Biochemist: The target is a YCII-related domain-containing protein from Micromonospora.

Target sequence: MFSAAAEAHGQGCATGVGLARGEHAPHRVGPRPPAGADRCHLVSMSDRANAEVTVKYMVMTYGSPSAWEALAGTGPNAMSPAEIAAHFEAMQALQKELAATGELVTAFGLSEPASAQTIDNHGGTPVVSDGPYAETKEFLAGFGIIDVATHERAVELAARFAGVVSTRVELRPVHG

Starting minibinder sequence: SKEEKFKKDLKEALKISLDNLLKDLEEQGEEMTRREVYNRLRSIASMAFVIFMRYNKNDKDLFE

Predicted starting complex, target first:
Amino acid sequence: MFSAAAEAHGQGCATGVGLARGEHAPHRVGPRPPAGADRCHLVSMSDRANAEVTVKYMVMTYGSPSAWEALAGTGPNAMSPAEIAAHFEAMQALQKELAATGELVTAFGLSEPASAQTIDNHGGTPVVSDGPYAETKEFLAGFGIIDVATHERAVELAARFAGVVSTRVELRPVHG
Amino acid sequence: SKEEKFKKDLKEALKISLDNLLKDLEEQGEEMTRREVYNRLRSIASMAFVIFMRYNKNDKDLFE
């Protein structure tokens, strides 16, 4: 199991892999104002009365075939060990920032698509096949959950994740 | 050799990440919580696993 520290702490959405460092859920003393989601300071009753509702979003990173090759050390854009380390450091820094504002709930990176299995259970008899379920060549590499006051903030944060991982990112509201 | 390259690559990446962690532990003291240390260790392990899988893409490689 990759991370039991999903307690509001981010896991990196890495280029092509979606691997993440742990999340940092800042300690909170009260309800969050909308400008920063979770805040680690005392808030008054009037601040709580004015707090906006927040919405959770899943941020999903996808790896192209070339991105997965780069991480695997193959192809023309193979990452050096130093580049891999720098990538994880950059993602950790972003996740630490978002944990401090209370906007990062969790994040995880996923292993390469070849390690996946697809399970169908039509009629009560499971059928297992190797590989991910997808109709495209871009496969989920990682995900995070963010908790923000507005959709515009969610898009802003997703764009920051996309900039760090240099891959396509999908943003989707979470029910609940 | 393949084994020599694996160890060289792993050492290089680990040194970068561990040096950063050690520096933060020294400089931040009590401000670096156990939770942050845990998350840093998880991230370092994940990075190391990526490098490991470059050289062990097949289960049989683990049993050589």

Structural biologist: All structures and outcomes here are computed predictions, not measurements, and real binding may differ.

Biochemist: What does E36D do in the binder's second helix, where the glutamate forms a salt bridge with target K96?

Structural biologist: Predicted binding is essentially unchanged, so the starting design remains our template. Aspartate keeps the charge with less reach, but this variant cannot be placed reliably on the target, leaving the bridge's fate unknown.

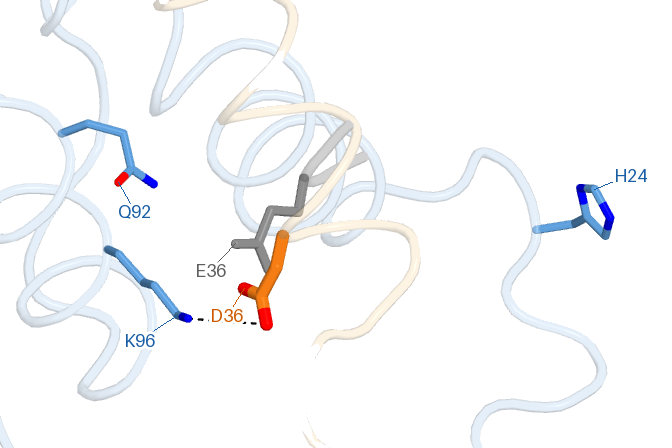
Binder E36D near target H24, Q92 and K96, with the old side chain gray, the new one orange and target residues blue. In every panel, a dashed line is a polar contact in that particular model; the text goes by what most predictions agree on, which may be fewer bonds.

Biochemist: And D9N in the first helix? That aspartate rests against target P81.

Structural biologist: It is predicted to weaken binding and is dropped. No dependable pose emerges. Since asparagine is similar in size but neutral, the charge may matter.

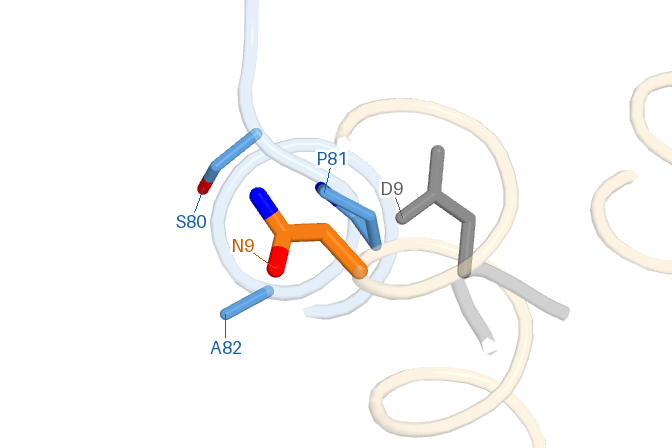
Binder D9N, overlaid on the earlier pose, beside target S80, P81 and A82.

Biochemist: What about Y38K/M47A/F49K in the second helix? Only M47 has steady contacts, with target I84 and F88.

Structural biologist: This variant is far superior by the score and becomes the template. Alanine touches the same pair, while the binder shifts: its N20 hydrogen-bonds to target E89, and its S43 to the backbone of target F88. A smaller residue may let the helix settle better, though no substitution can be credited alone.

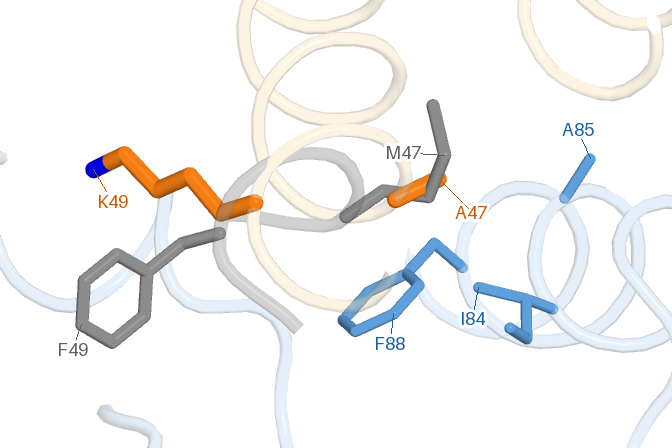
Binder M47A and F49K with target I84, A85 and F88.

Biochemist: How does E36V/A47L/R54K fare? E36 pairs with target K96, and A47 meets target I84 and F88. R54, also in the second helix, hydrogen-bonds to the target backbone at A70, L71 and M79.

Structural biologist: It is predicted to diminish binding sharply, so the template stays. The pose is uncertain; lost charge, crowding and disrupted hydrogen bonds could each contribute.

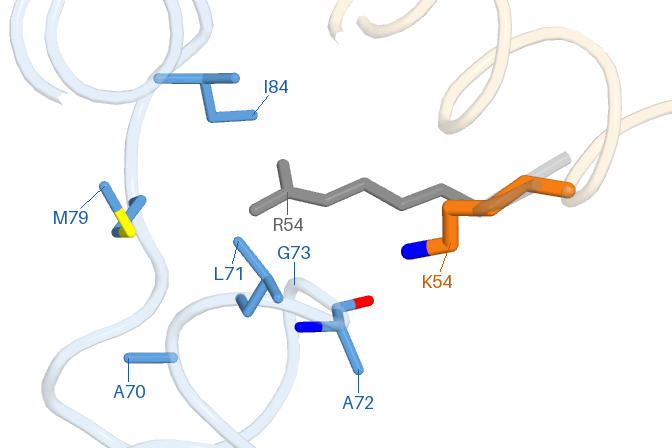
Binder R54K, overlaid on the earlier pose, near target A70, L71 and M79.

Biochemist: Suppose we repeat E36D on this template, where E36 still pairs with target K96?

Structural biologist: Now it is predicted to strengthen binding, and it is kept. Aspartate preserves the salt bridge, and binder K38 gains another with target E7. The shorter acid perhaps suits the shifted pose, so a substitution's value can depend on its background.

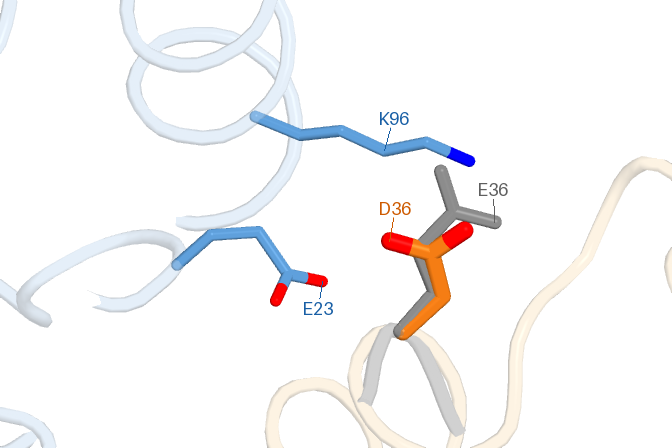
Binder E36D near target E23 and K96, with the old binder overlaid on the new pose.

Biochemist: What of N39L/R40M/S43D in the second helix? N39 touches target Q92, R40 pairs with target E89, and S43 meets target F88 and Q92.

Structural biologist: That variant is far inferior by the score and is discarded. Its placement is unresolved, but removing a positive charge and adding a negative one near target E89 may be unfavorable.

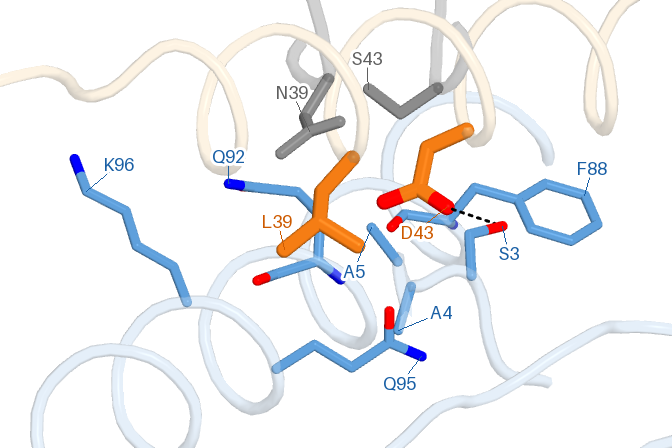
Binder S43D and N39L with target A4, F88, Q92 and K96.

Biochemist: Does E12L matter? This first-helix glutamate lies against target P81.

Structural biologist: Predicted binding holds level, and the template keeps glutamate. Leucine still touches the proline, although the pose moves and binder K38 loses target E7. This contact apparently needs no charge.

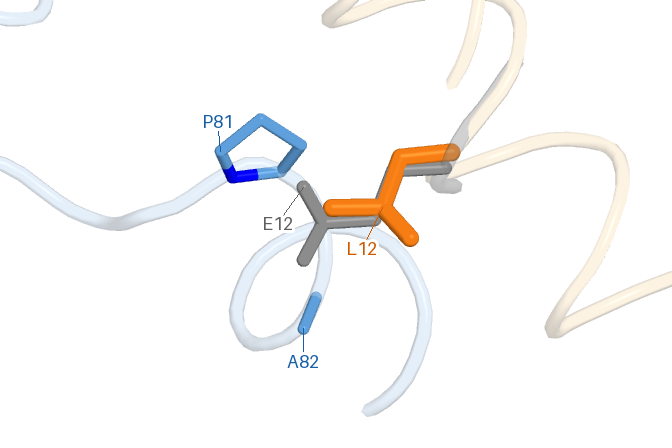
Binder E12L beside target P81 and A82.

Biochemist: And R35Q, at a second-helix arginine that forms a salt bridge with target E7?

Structural biologist: It is predicted to boost binding and joins the template. Glutamine has no stable partner, and binder K38 also leaves target E7, while binder S46 meets target A4. These contacts don't readily explain the gain, but the bridges seem dispensable.

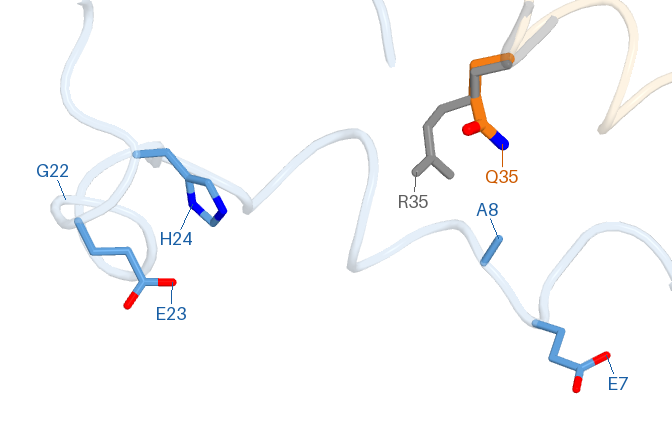
Binder R35Q near target E7, A8 and E23.

Biochemist: What happens with R40H? The arginine pairs with target E89 and hydrogen-bonds to target Q92.

Structural biologist: By the score it is inferior, so arginine stays. Histidine touches both and hydrogen-bonds to target E89, but binder N20 loses its own bond there. A shorter, mostly neutral side chain may support this polar network less well.

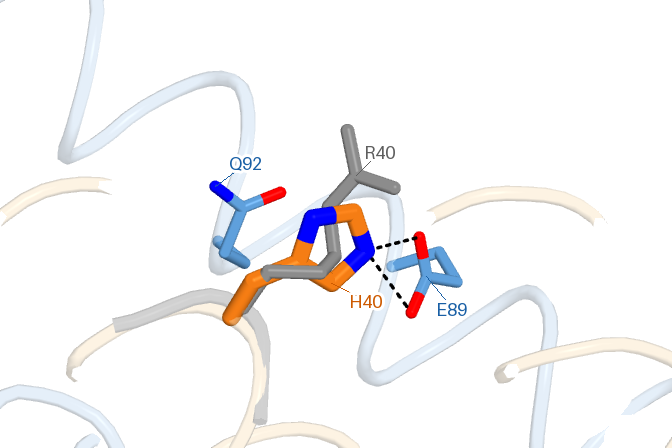
Binder R40H with target E89 and Q92.

Biochemist: How about A13F/M53D? A13, in the first helix, touches target P81; M53, in the second, has no lasting contact.

Structural biologist: The pair is predicted to strengthen binding and is carried forward. Phenylalanine lies against target I84 and A85 in a shifted pose, where binder R40 loses its bridge to target E89. Greater hydrophobic coverage plausibly helps, though M53D may contribute too.

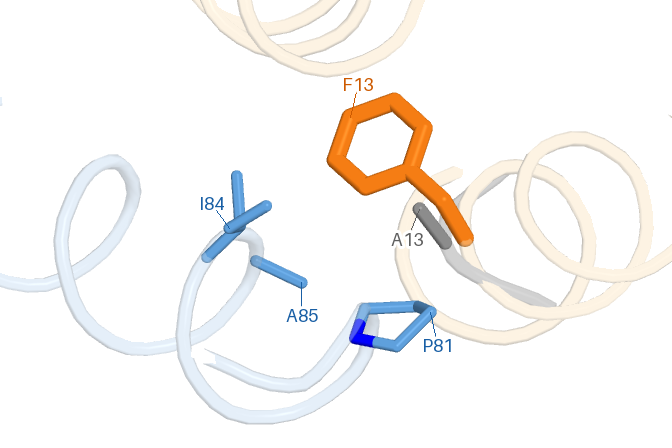
Binder A13F with target P81, I84 and A85.

Biochemist: And F13L/R42Q? F13 covers target I84 and A85, while second-helix R42 only grazes target A4.

Structural biologist: The score is about the same, and the template stands. Leucine reaches target P81, I84 and A85, and glutamine hydrogen-bonds to target E7. An aromatic ring may be unnecessary, unless the substitutions offset each other.

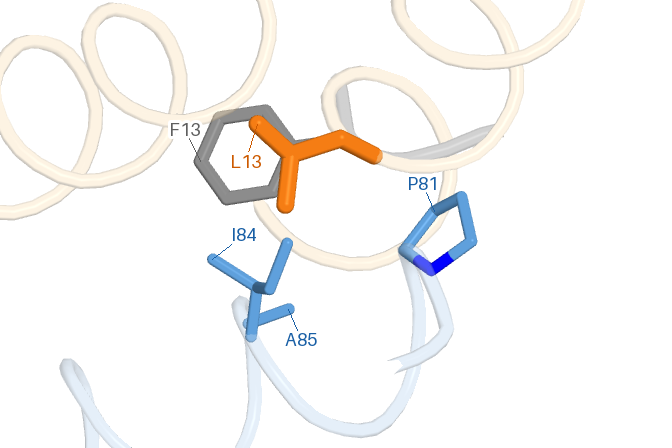
Binder F13L with target P81, I84 and A85.

Biochemist: What does D9E/A47P/R54Q do? D9 touches target P81, A47 meets target F88, and R54 bonds to the target backbone.

Structural biologist: Binding is predicted to weaken greatly, so none is kept. There is no trustworthy pose. Proline could distort the helix, and glutamine lacks arginine's reach and charge, but the effects cannot be separated.

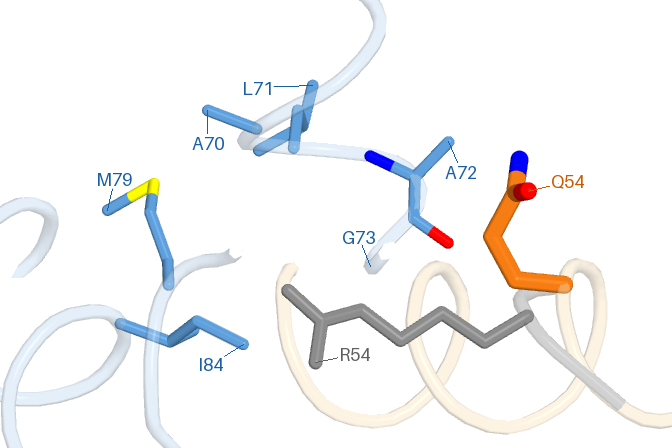
Binder R54Q, overlaid on the earlier pose, near target A70, L71 and M79.

Biochemist: What about D9L, replacing the acid beside target P81 with a hydrophobic residue?

Structural biologist: It is predicted to diminish binding and is set aside. Leucine touches target G73 and P81, but the binder moves, and its R54 trades backbone bonds at target A70 and L71 for a salt bridge with target E69. That looks like a poor exchange.

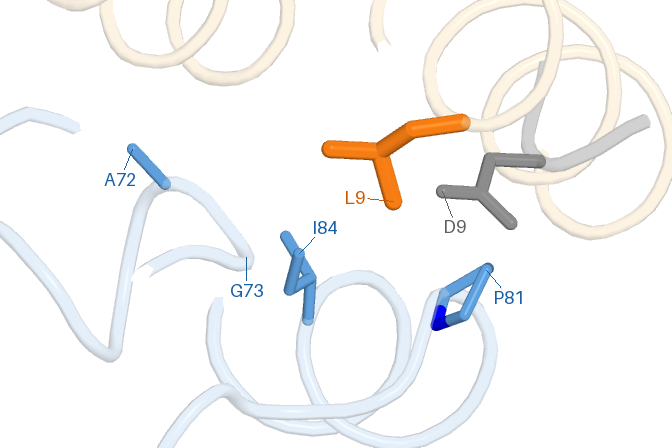
Binder D9L near target G73, P81 and I84.

Biochemist: And D9I, at that same contact with target P81?

Structural biologist: This is also inferior to the template by the score. Isoleucine meets target G73 instead. Binder R54 loses the same backbone bonds, and its new bridges to target E69 and E112 apparently fail to compensate.

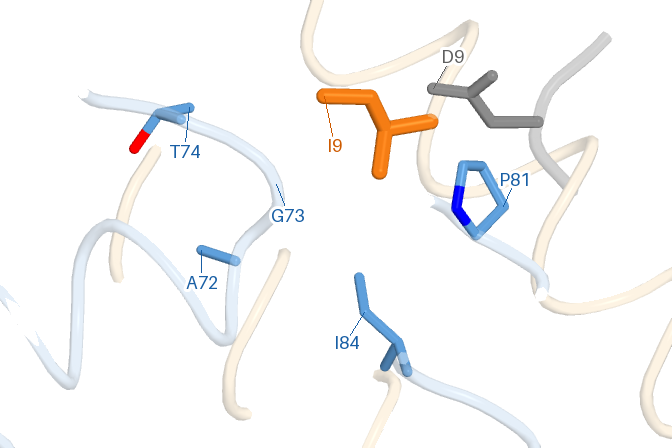
Binder D9I near target G73, T74 and P81.

Biochemist: How does D9V compare with the aspartate against target P81?

Structural biologist: It is predicted to weaken binding severely, so aspartate stays. Valine merely brushes the target, and binder R54 again loses those bonds. Considering asparagine too, I infer that the short acid helps maintain the pose, although its proline contact doesn't show how.

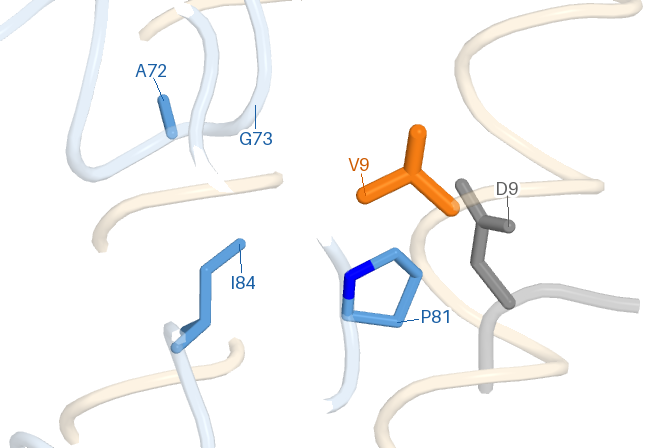
Binder D9V near target A72, G73, P81 and I84.

Biochemist: What follows from R40L? In this template the arginine hydrogen-bonds to target Q92.

Structural biologist: The variant is much inferior by the score and is not adopted. The pose shifts, and leucine scarcely reaches that glutamine. As with histidine, losing a long, charged hydrogen-bond donor seems costly.

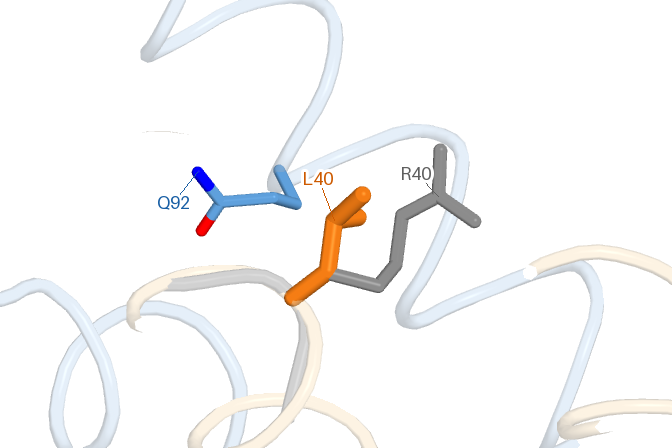
Binder R40L beside target Q92.

Biochemist: What about R54A? Besides bonding to the target backbone, the arginine lies against target A72 and G73.

Structural biologist: Binding is predicted to diminish greatly, and arginine is retained. The binder shifts, with alanine touching only target A72. The missing hydrogen bonds probably anchor the template's pose.

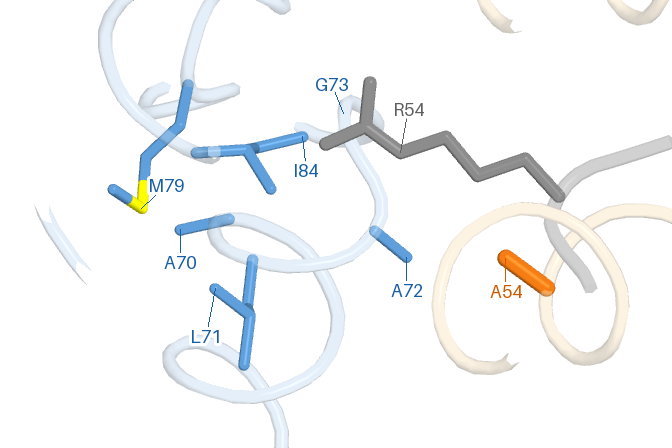
Binder R54A near target A70, L71, A72 and M79.

Biochemist: And R54M, putting a long nonpolar chain where arginine meets that backbone?

Structural biologist: By the score, it is far inferior to the template. Methionine settles against target W68, E69 and A72, while binder V50 loses target F88. Length without hydrogen-bond donors appears insufficient.

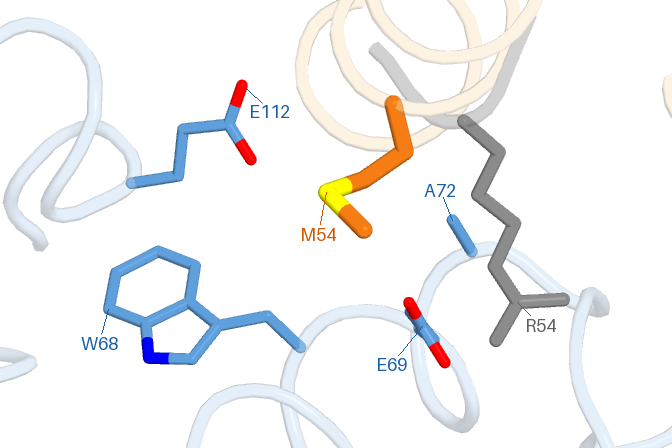
Binder R54M near target W68, E69 and A72, with the old binder overlaid on the new pose.

Biochemist: How does I16V/R54K fare? First-helix I16 touches target A82 and A85, and R54 bonds to target A70, L71 and M79.

Structural biologist: It is predicted to weaken binding markedly, leaving the template unchanged. Valine keeps isoleucine's partners, but lysine bonds to the backbone of target G73 instead, and binder F13 and V50 lose target I84 and L71, respectively. Lysine probably cannot mimic arginine's broad, flat array of donors, though valine may share the blame.

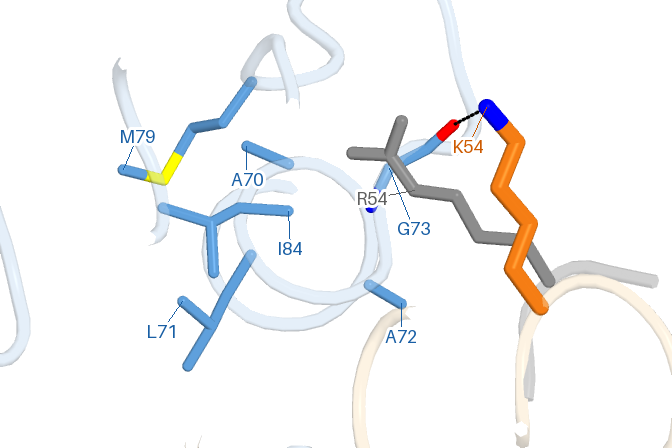
Binder R54K near target A70, L71, G73 and M79.

Biochemist: Which design is best overall?

Structural biologist: The template carrying A13F/R35Q/E36D/Y38K/M47A/F49K/M53D. It is far superior to the start by the score, and its interface is confidently predicted.

Final sequence: SKEEKFKKDLKEFLKISLDNLLKDLEEQGEEMTRQDVKNRLRSIASAAKVIFDRYNKNDKDLFE

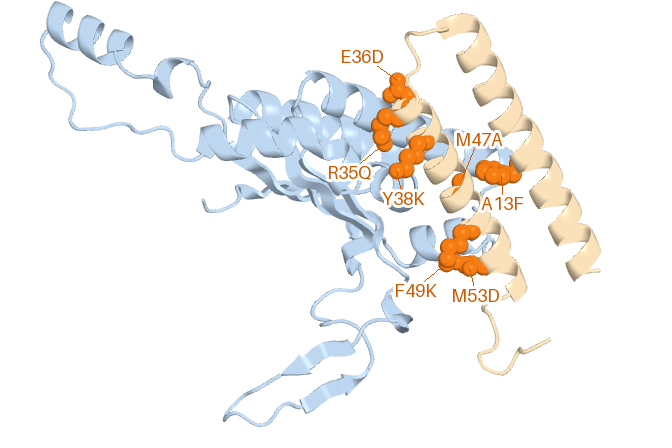
The final complex, with the target pale blue, the binder pale orange and side chains that differ from the start as orange spheres.

Biochemist: So what does this target want from a binder?

Structural biologist: The predictions most clearly favor arginine at binder position 54, bonding to the target backbone at A70, L71 and M79, together with aspartate at 9 beside target P81 and arginine at 40 reaching target Q92.

They also favor nonpolar side chains over the target's hydrophobic patch: binder F13 and I16 across target A82, I84 and A85, and binder V50 against target L71 and F88. A small residue at binder 47 seems to suit target F88, though the evidence at 13 and 47 comes from combined substitutions. Alongside, polar residues match binder N20 with target E89, and binder Q28 and the short acid D36 with target K96.

Binder position 12 tolerates leucine, and 35 does better with glutamine than arginine. The predictions argue against uncharged residues at 9, shorter side chains at 40, probably proline within the second helix, and any substitution that sacrifices binder R54's backbone hydrogen bonds, even for new salt bridges.